Changing a minibinder's interface with Transport and Golgi organization protein 2

The target was Transport and Golgi organization protein 2: MCTVSIFYKGNNDFVLTSNRDEAPSRVALSPDFYSINNAELLMPKDQQSGGSWIGASEKNRVVCLLNGGFKLHKRKPTYRQSRGVVVTDLLTTDAIEATIASYNFNGIEPFTIVIADWNTNLKFYELVWDETQKHFQQLPLATKIWSSTTLYTEDKKQARRDWFNVFKAENELEASTLLKFHKTAGKGNNDFGVVMDRGFVKTTSITQIEKTDTKLGMRFNNLNTKEVTVKNFNLSETING

The starting binder was: NDDEDLTKDREGALAYFRSLERRGDAQELRHFLSFVLEQRDPKLKRLIRRNARDPRYRRIVREWLGDQ

Here is the predicted structure of the unmutated complex.
């Protein structure tokens, strides 16, 4: 459903930026605080489903979902559980690796989830559910971009990676320059520019999460209303995770 | 009302679908049909099925969206 990049700033700090592509009439609620499963969360919400695709947790974790696994899937008429419930469960758990290891993904629509967790030292994870197997790995603390398999063919995903590689080579990366990439890369290409508009589906919002020490900021750009919301989440320092 | 917004979304989808038929882009057609299913919108499904004019792609449309 989206484009995601993550940038390692050094120490236990990072920037995660996500573009959400949706039907133009689909409404997103600006980020707010929610208490779920005894955990304080900061997240936008999809008004229709009541769920979210991205959030930050007082459990020292960020979770971001993209639709689809490795290959385009044919959506089934029904699923056992929404992917938004997976996002919430991963945001609220005390033990991310153990929870993923024991989680039952059978009957859930394919997805890709990017995780930043700093309960010990910062770690990045990628979780892919492809309808038959979970693929869970720790990523290098390095800069990476993803595009959803449901909206972007492999050649379009590769073009976006190429644009990102050029941008990384030509710019000092920080929250502001990454936001510029997520607003402007491939400008003029309405089909797969990072802000896309195919008429029936378009980029409707950009969410950026920046962690600096104990401060986590979330910036939400609603591209339909042109409204910008900024929320801050003061976090506890990591101790012996 | 929400029906008017959905009508505009459906009109945009039909226009995009016709552009895919004109271009002959079968792989992009499958991604488009995946998005149609994701909307869980029976009116949208019927609209696309009824407007599948090119015989080369009508079979793909039926395979993904069904006959109903």
């Amino acid at each position: 459903m989206c484009t995601v990049s993550i940038f390692y700033k050094g120490n236990n700090d990072f920037v995660l930026t996500s573009n959400r592509d949706e039907a133009p009439s689909r409404v997103a609620l600006s980020p707010d605080f929610y208490s779920i499963n005894n955990a304080e969360l900061l997240m936008p919400k999809d008004q229709q489903s009541g769920g979210s695709w991205i959030g930050a947790s007082e459990k020292n974790r960020v979770v971001c979902l993209l639709n689809g696994g490795f290959k385009l899937h044919k959506r089934k008429p029904t699923y056992r559980q929404s992917r938004g419930v997976v996002v919430t469960d991963l945001l609220t758990t005390d033990a991310i690796e153990a929870t993923i290891a024991s989680y039952n993904f059978n009957g859930i629509e394919p997805f890709t989830i990017v995780i930043a967790d700093w309960n010990t030292n910062l770690k990045f994870y990628e979780l892919v559910w492809d309808e038959t197997q979970k693929h869970f790995q720790q990523l290098p603390l390095a800069t990476k971009i993803w595009s959803s398999t449901t909206l972007y063919t492999e050649d379009k995903k590769q073009a976006r990676r190429d644009w990102f590689n050029v941008f990384k080579a030509e710019n000092e990366l920080e929250a502001s320059t990454l936001l510029k990439f997520h607003k402007t890369a491939g400008k003029g290409n309405n089909d797969f520019g990072v802000v896309m508009d195919r008429g029936f589906v378009k980029t409707t919002s950009i969410t950026q999460i920046e962690k600096t020490d104990t401060k986590l900021g979330m910036r939400f750009n609603n591209l339909n209303t042109k409204e910008v919301t900024v929320k801050n989440f003061n976090l506890s320092e990591t101790i012996n995770g | 009302n929400d029906d008017e917004d959905l009508t505009k979304d459906r009109e945009g989808a039909l226009a995009y679908f016709r552009s895919l038929e004109r271009r002959g882009d079968a792989q992009e057609l499958r991604h488009f049909l995946s998005f149609v299913l994701e909307q869980r919108d029976p009116k949208l499904k019927r609209l696309i099925r009824r407007n599948a004019r090119d015989p080369r792609y009508r079979r793909i449309v039926r395979e993904w969206l069904g006959d109903q």

All structures and binding outcomes here were computed predictions, not laboratory measurements.

The first variant, Y16L+Q39D, had much lower predicted affinity than the starting binder. Y16, in the binder's first helix, had hydrogen bonded to target D191 and rested against R198 and F200, whereas binder Q39 only grazed target A23. Leucine lacks both the ring and the hydroxyl, making Y16L the likelier cause, but the variant could not be placed reliably on the target.

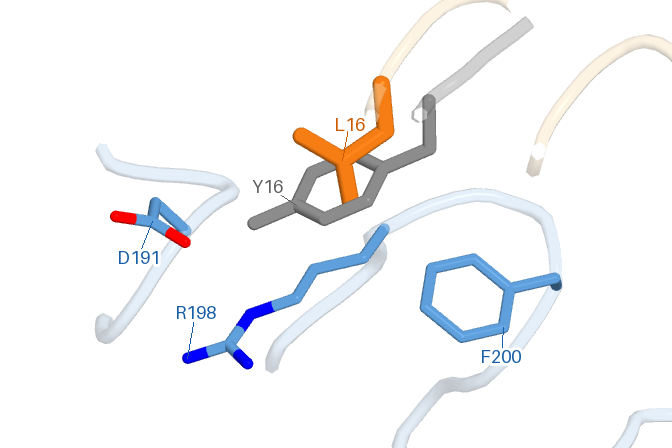
Y16L is shown with the old side chain in gray, the new one in orange, and target D191, R198 and F200 in blue. Only one of the repeated predictions is pictured each time, with dashes for its possible hydrogen bonds; the text follows the consensus of the predictions, so the two can differ.

With E28Y+E63R, predicted affinity fell sharply. E28, in the binder's second helix, had formed salt bridges with target K156 and R198. Tyrosine lay against target Y152, T153 and R198 but offered no negative charge. Target D191 also lost its hydrogen bond to binder Y16 and paired with binder R23. In the fourth helix, R63 kept the backbone hydrogen bond to target K74, so the lost charge at 28 seemed the better explanation.

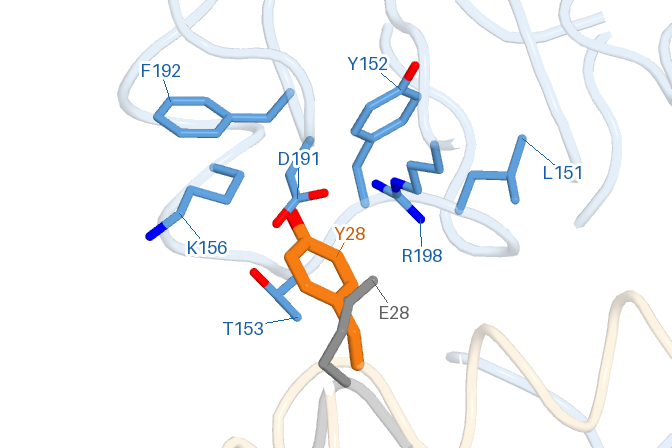
E28Y is shown among target Y152, T153, K156, D191 and R198.

D5K+Q27Y was a poorer predicted binder. Lysine at binder position 5 touched target S25 as aspartate had, and tyrosine at 27 gave up only a faint contact with target T153. These small differences did not explain the drop.

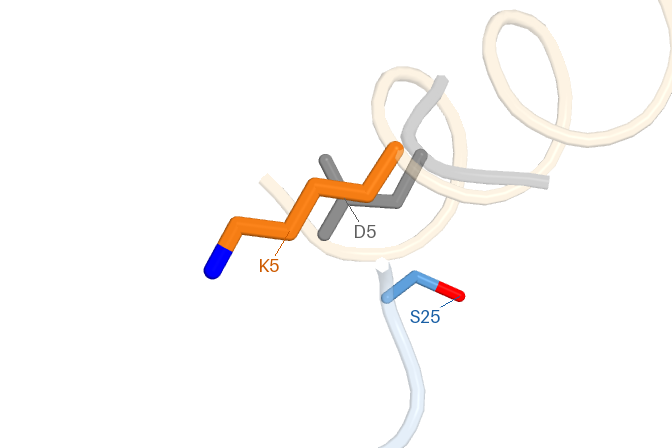
D5K is shown beside target S25.

Predicted binding was greatly reduced by D9M+H31W+E38Q+E63W. Binder H31 had nestled among target L72, T150, L151 and T153 while hydrogen bonding to the T149 backbone. Binder D9 had hydrogen bonded to target S25, and binder E38 had paired with target R83. Tryptophan may have been too bulky at 31, but no dependable complex emerged to show which change mattered.

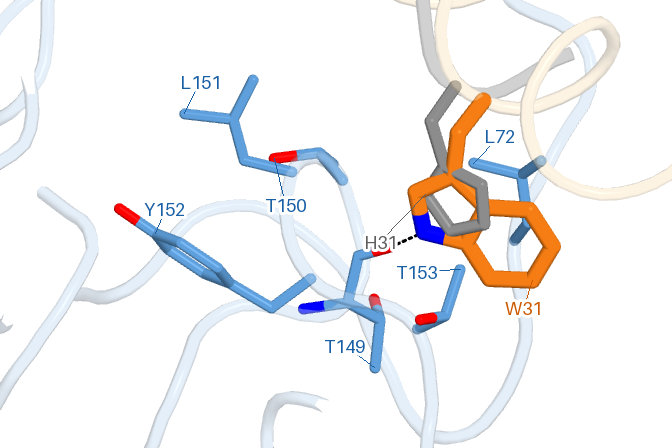
H31W is shown with target L72 and T149 through T153.

A13R+F32W was expected to be a much weaker binder. Both original residues, one in each of the first two helices, had leaned on target F200. Larger side chains could have crowded that ring, although this remained a guess because the binder's placement was uncertain.

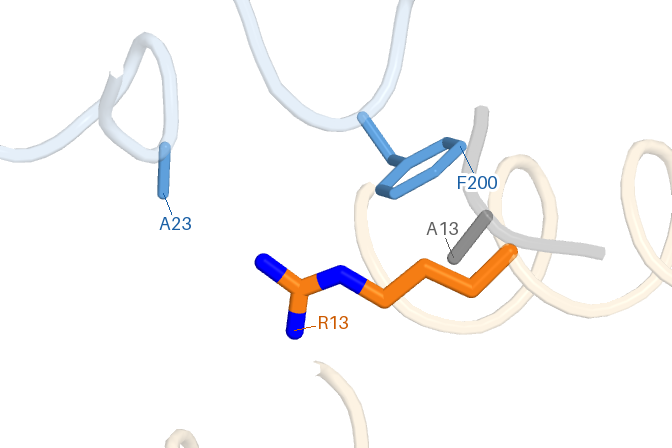
A13R is shown near target A23 and F200.

Predicted affinity rose with S34H+R40E, which replaced the starting binder as the parent sequence. Serine at 34, in the second helix, had hardly reached the target. Histidine lay against target L72, H73, R75 and T150 and hydrogen bonded to the H73 backbone. In the following binder loop, R40 had held a positive charge near target R75, and glutamate turned that likely repulsion into a salt bridge. Binder L37 also gained a backbone hydrogen bond to R75. Either change could have contributed.

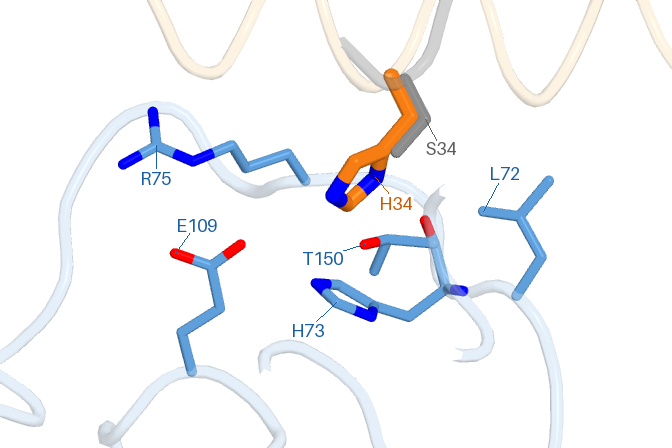
S34H is shown with target L72, H73, R75 and T150.

Against the new parent sequence, E28R+F35H had far lower predicted affinity. Arginine at 28 paired with target D191, but it lost the salt bridges to K156 and R198 and put a like charge beside K156. Histidine at 35 stayed against target F200 and V201 and hydrogen bonded to the F200 backbone, but lost the contact with A23. The new polar bonds apparently could not offset a reversed charge and a less hydrophobic ring.

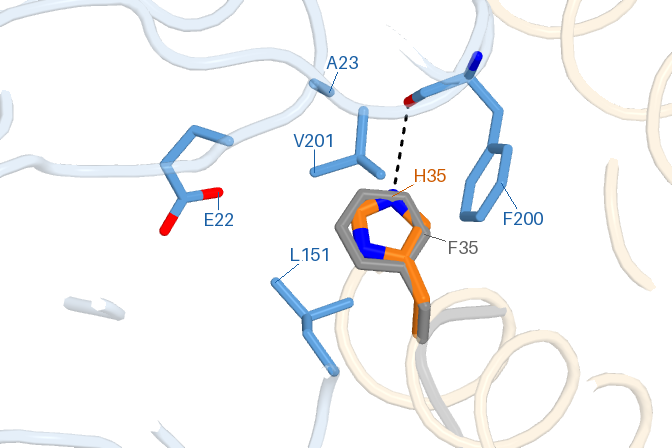
F35H is shown near target A23, F200 and V201.

L6K+K8R+E21A+H34S left predicted binding essentially unchanged. The three changes in the first helix involved little or no target contact, while restoring serine at 34 removed the histidine's packing and its hydrogen bond to target H73. Binder E40 remained and now also packed against target R75. This suggested that R40E mattered more in the earlier gain, though the accompanying changes prevented a clean test.

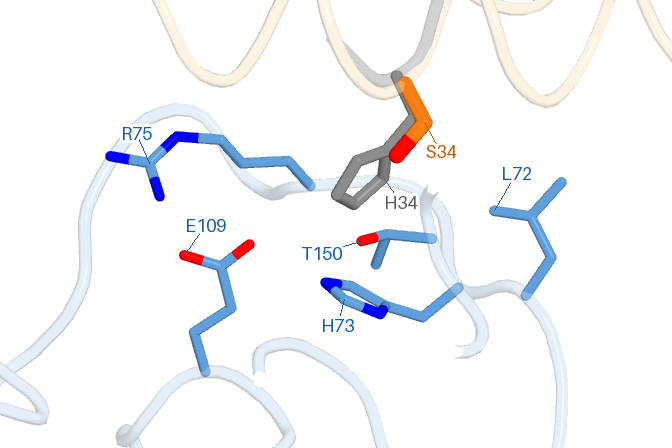
H34S is shown beside target L72, H73, R75 and T150.

H31T+H34W was about as good a predicted binder as the parent sequence. Threonine at 31 kept only the contact with target L151, while tryptophan at 34 spread across target N67, L72, H73, T150 and L151 and hydrogen bonded to H73 and E109. The larger ring may have compensated both for its smaller neighbor and for binder E38 losing its bonds to target N67 and R83.

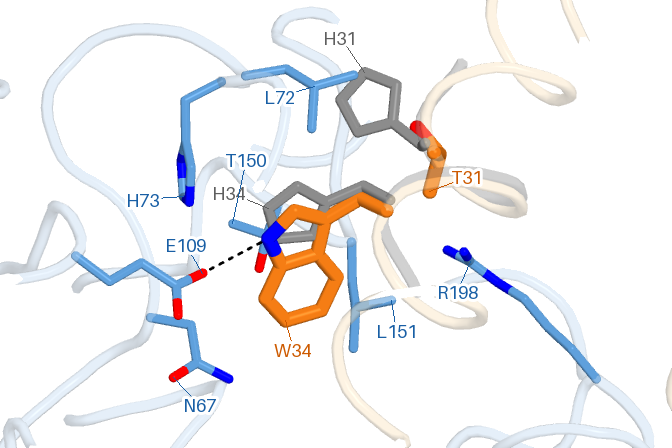
H34W and H31T are shown with target N67, L72, H73, E109, T150 and L151.

Predicted affinity held steady with D9F+F32M. Phenylalanine at 9, in the first helix, exchanged hydrogen bonding to target S25 for nonpolar contact with A23 and F200, and methionine at 32 still reached F200. The salt bridge between binder E38 and target R83 disappeared. Hydrophobic gains and polar losses seemed to balance.

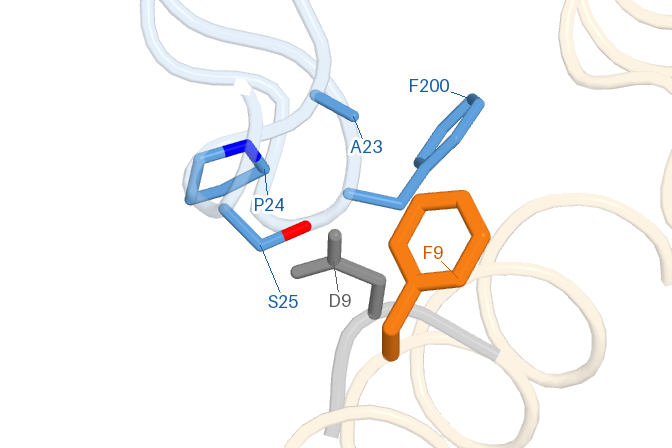
D9F is shown with target A23, P24, S25 and F200.

D9E+E38F made little difference to predicted binding. Glutamate at 9 preserved the hydrogen bonding to target S25. Phenylalanine at 38, late in the second helix, gave up the bonds to target N67 and R83 and rested against E22 and R75. It also removed a negative charge near target E109, which may have offset the loss.

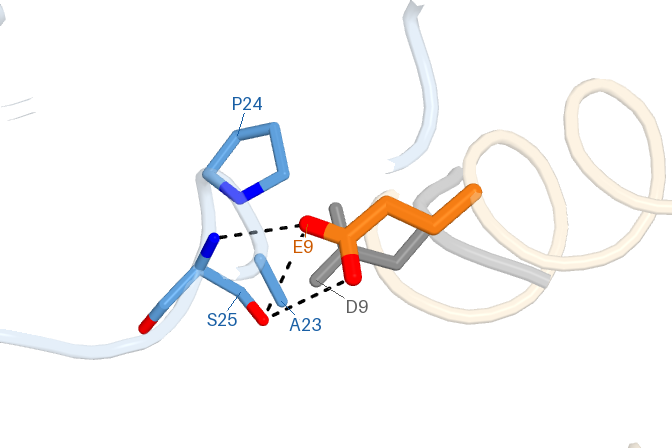
D9E is shown next to target A23, P24 and S25.

For D5H+D9S+Q27T+F32I, predicted affinity was again about the same. Serine at 9 lost the hydrogen bonds to target S25, while histidine at 5 still touched that residue. Threonine at 27 settled against target T153, and isoleucine at 32 maintained contact with target F200. The S25 hydrogen bonds therefore looked dispensable, as did an aromatic ring at 32.

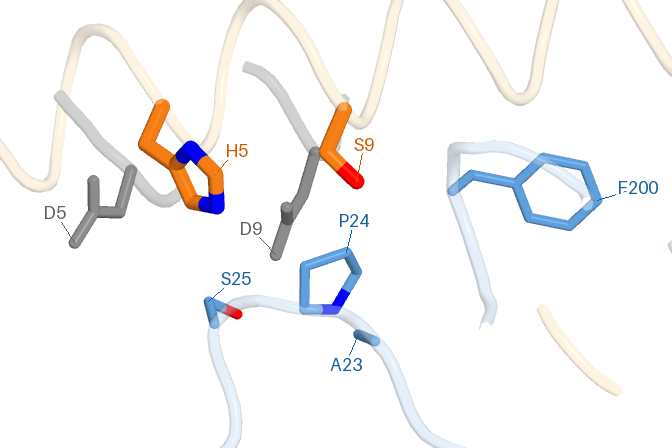
D9S and D5H are shown with target A23, P24, S25 and F200.

F35Q+L37A+E38T+E63K was a far poorer predicted binder. The binder shifted on the target, and glutamine at 35 no longer covered target A23, F200 and V201. Binder positions 37 and 63 lost their hold on target R75 and K74, although threonine at 38 picked up contacts with both. As with F35H, a polar side chain had replaced a hydrophobic anchor, a plausible cause that could not be separated from the other changes.

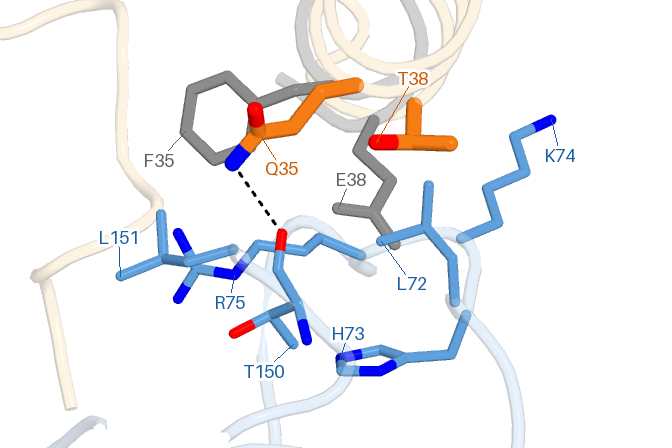
E38T and F35Q are shown near target L72, K74, R75, T150 and L151, with the old binder overlaid on the new pose.

Predicted binding was unaffected by E63A+Q68E. The hydrogen bond from binder position 63 to target K74 used the binder's backbone, so alanine could make it too. Position 68, at the binder's C terminus, had no lasting target contact with either side chain.

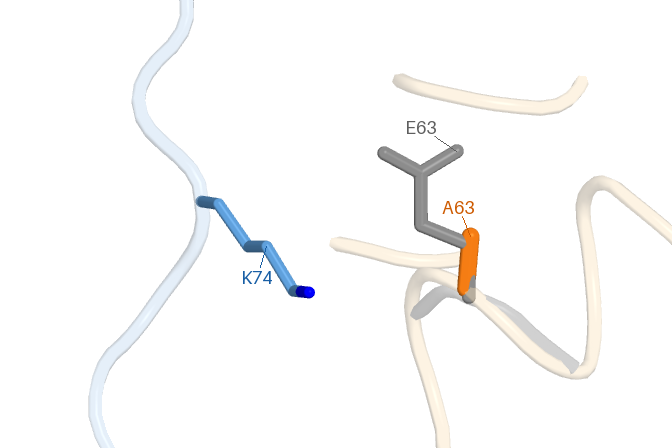
E63A is shown beside target K74.

D5Y+Y16P+E28D+F35M lowered predicted affinity. Proline at 16 kept contact with target F200 but lost R198, and proline also tends to destabilize helices. The shorter aspartate at 28 retained the salt bridge to target K156 but likewise lost R198. Methionine at 35 still covered target F200 and V201, and tyrosine at 5 still touched target S25, so the loosened grip on R198 was a reasonable suspect.

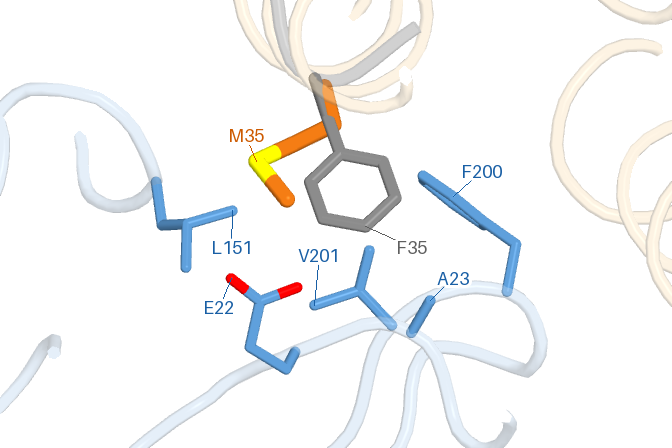
F35M is shown among target A23, L151, F200 and V201.

D9F+G12D+F32L+E38Y was expected to be a stronger binder and became the parent sequence, with S34H+R40E retained. Phenylalanine at 9 met target A23 and F200, aspartate at 12 lay against target G199 and F200 where glycine had made scant contact, and leucine at 32 stayed on F200. Tyrosine at 38 gave up the bonds to target N67 and R83, but packed against E22 and R75, hydrogen bonded to E22 and R26, and removed the like charge near E109. Since D9F and E38F had each appeared in neutral variants, the tyrosine hydroxyl and the added contact at 12 were plausible contributors, though neither was tested alone.

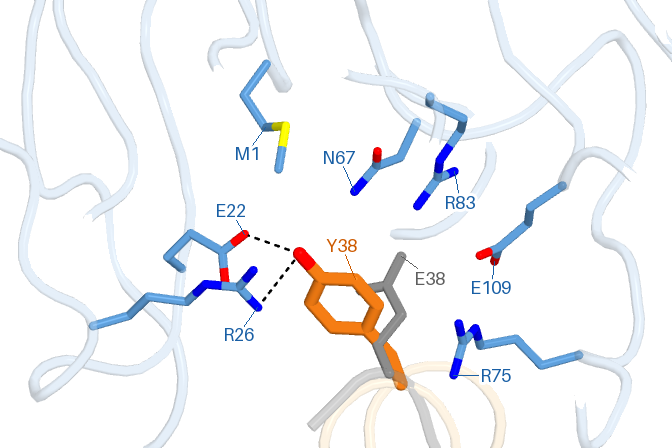
E38Y is shown with target E22, R26, N67, R75, R83 and E109.

Relative to that parent sequence, predicted affinity fell with D12L+E28N+L37I+E63D. Asparagine at 28 hydrogen bonded to target D191 but could not form the salt bridges to K156 and R198. Isoleucine at 37 still touched target R75 but lost the backbone hydrogen bond, while positions 12 and 63 kept their contacts. The result fitted a preference for glutamate at 28, though L37I may have added to the loss.

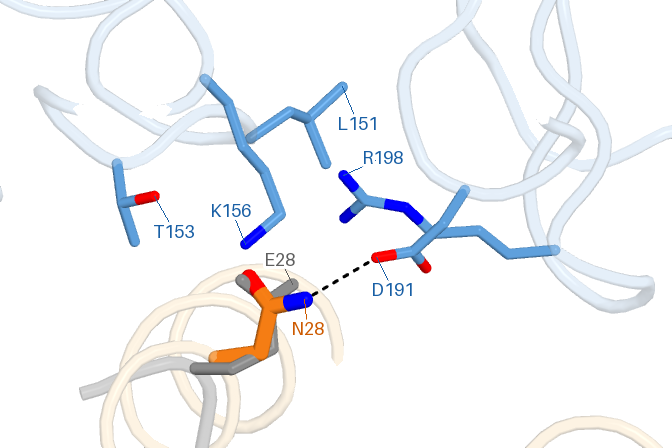
E28N is shown near target K156, D191 and R198.

The best predicted binder overall carried D9F+G12D+F32L+S34H+E38Y+R40E: NDDEDLTKFREDALAYFRSLERRGDAQELRHLLHFVLYQEDPKLKRLIRRNARDPRYRRIVREWLGDQ

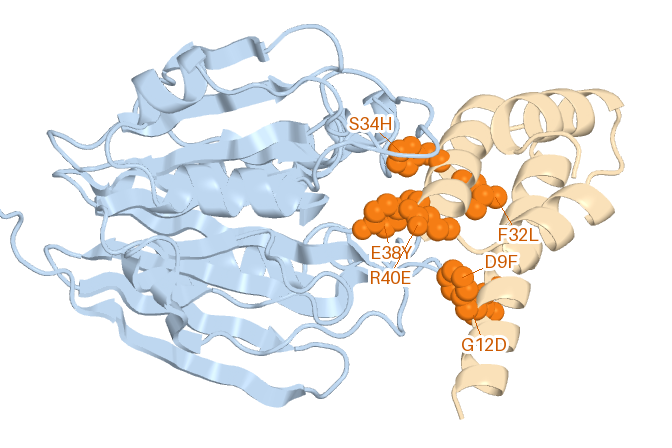
The final complex is shown with the target in pale blue, the binder in pale orange, and side chains that differ from the start as orange spheres.

For this target, the predictions favored hydrophobic cover around target F200, supplied by binder F9, A13, Y16, L32 and F35, with D12 alongside. They also favored tyrosine at 16 and glutamate at 28, both reaching target R198, with the glutamate also pairing with K156. Every variant that altered binder Y16, E28 or F35 had lower predicted affinity, although each carried other changes too. Near target R75, the preferred binder had an acidic residue at 40 and a tyrosine at 38 able to hydrogen bond to target E22 and R26. Histidines at 31 and 34 covered the surface around target L72 and T150, where a threonine and tryptophan pair served about equally well.

Binder position 9 tolerated varied side chains, position 32 accepted phenylalanine, methionine, isoleucine or leucine, and position 63 made its contact through the backbone. The predictions argued against bulky replacements at 13 and 32 together, polar residues at 35, shortening, neutralizing or reversing the acid at 28, and a positive charge facing target R75.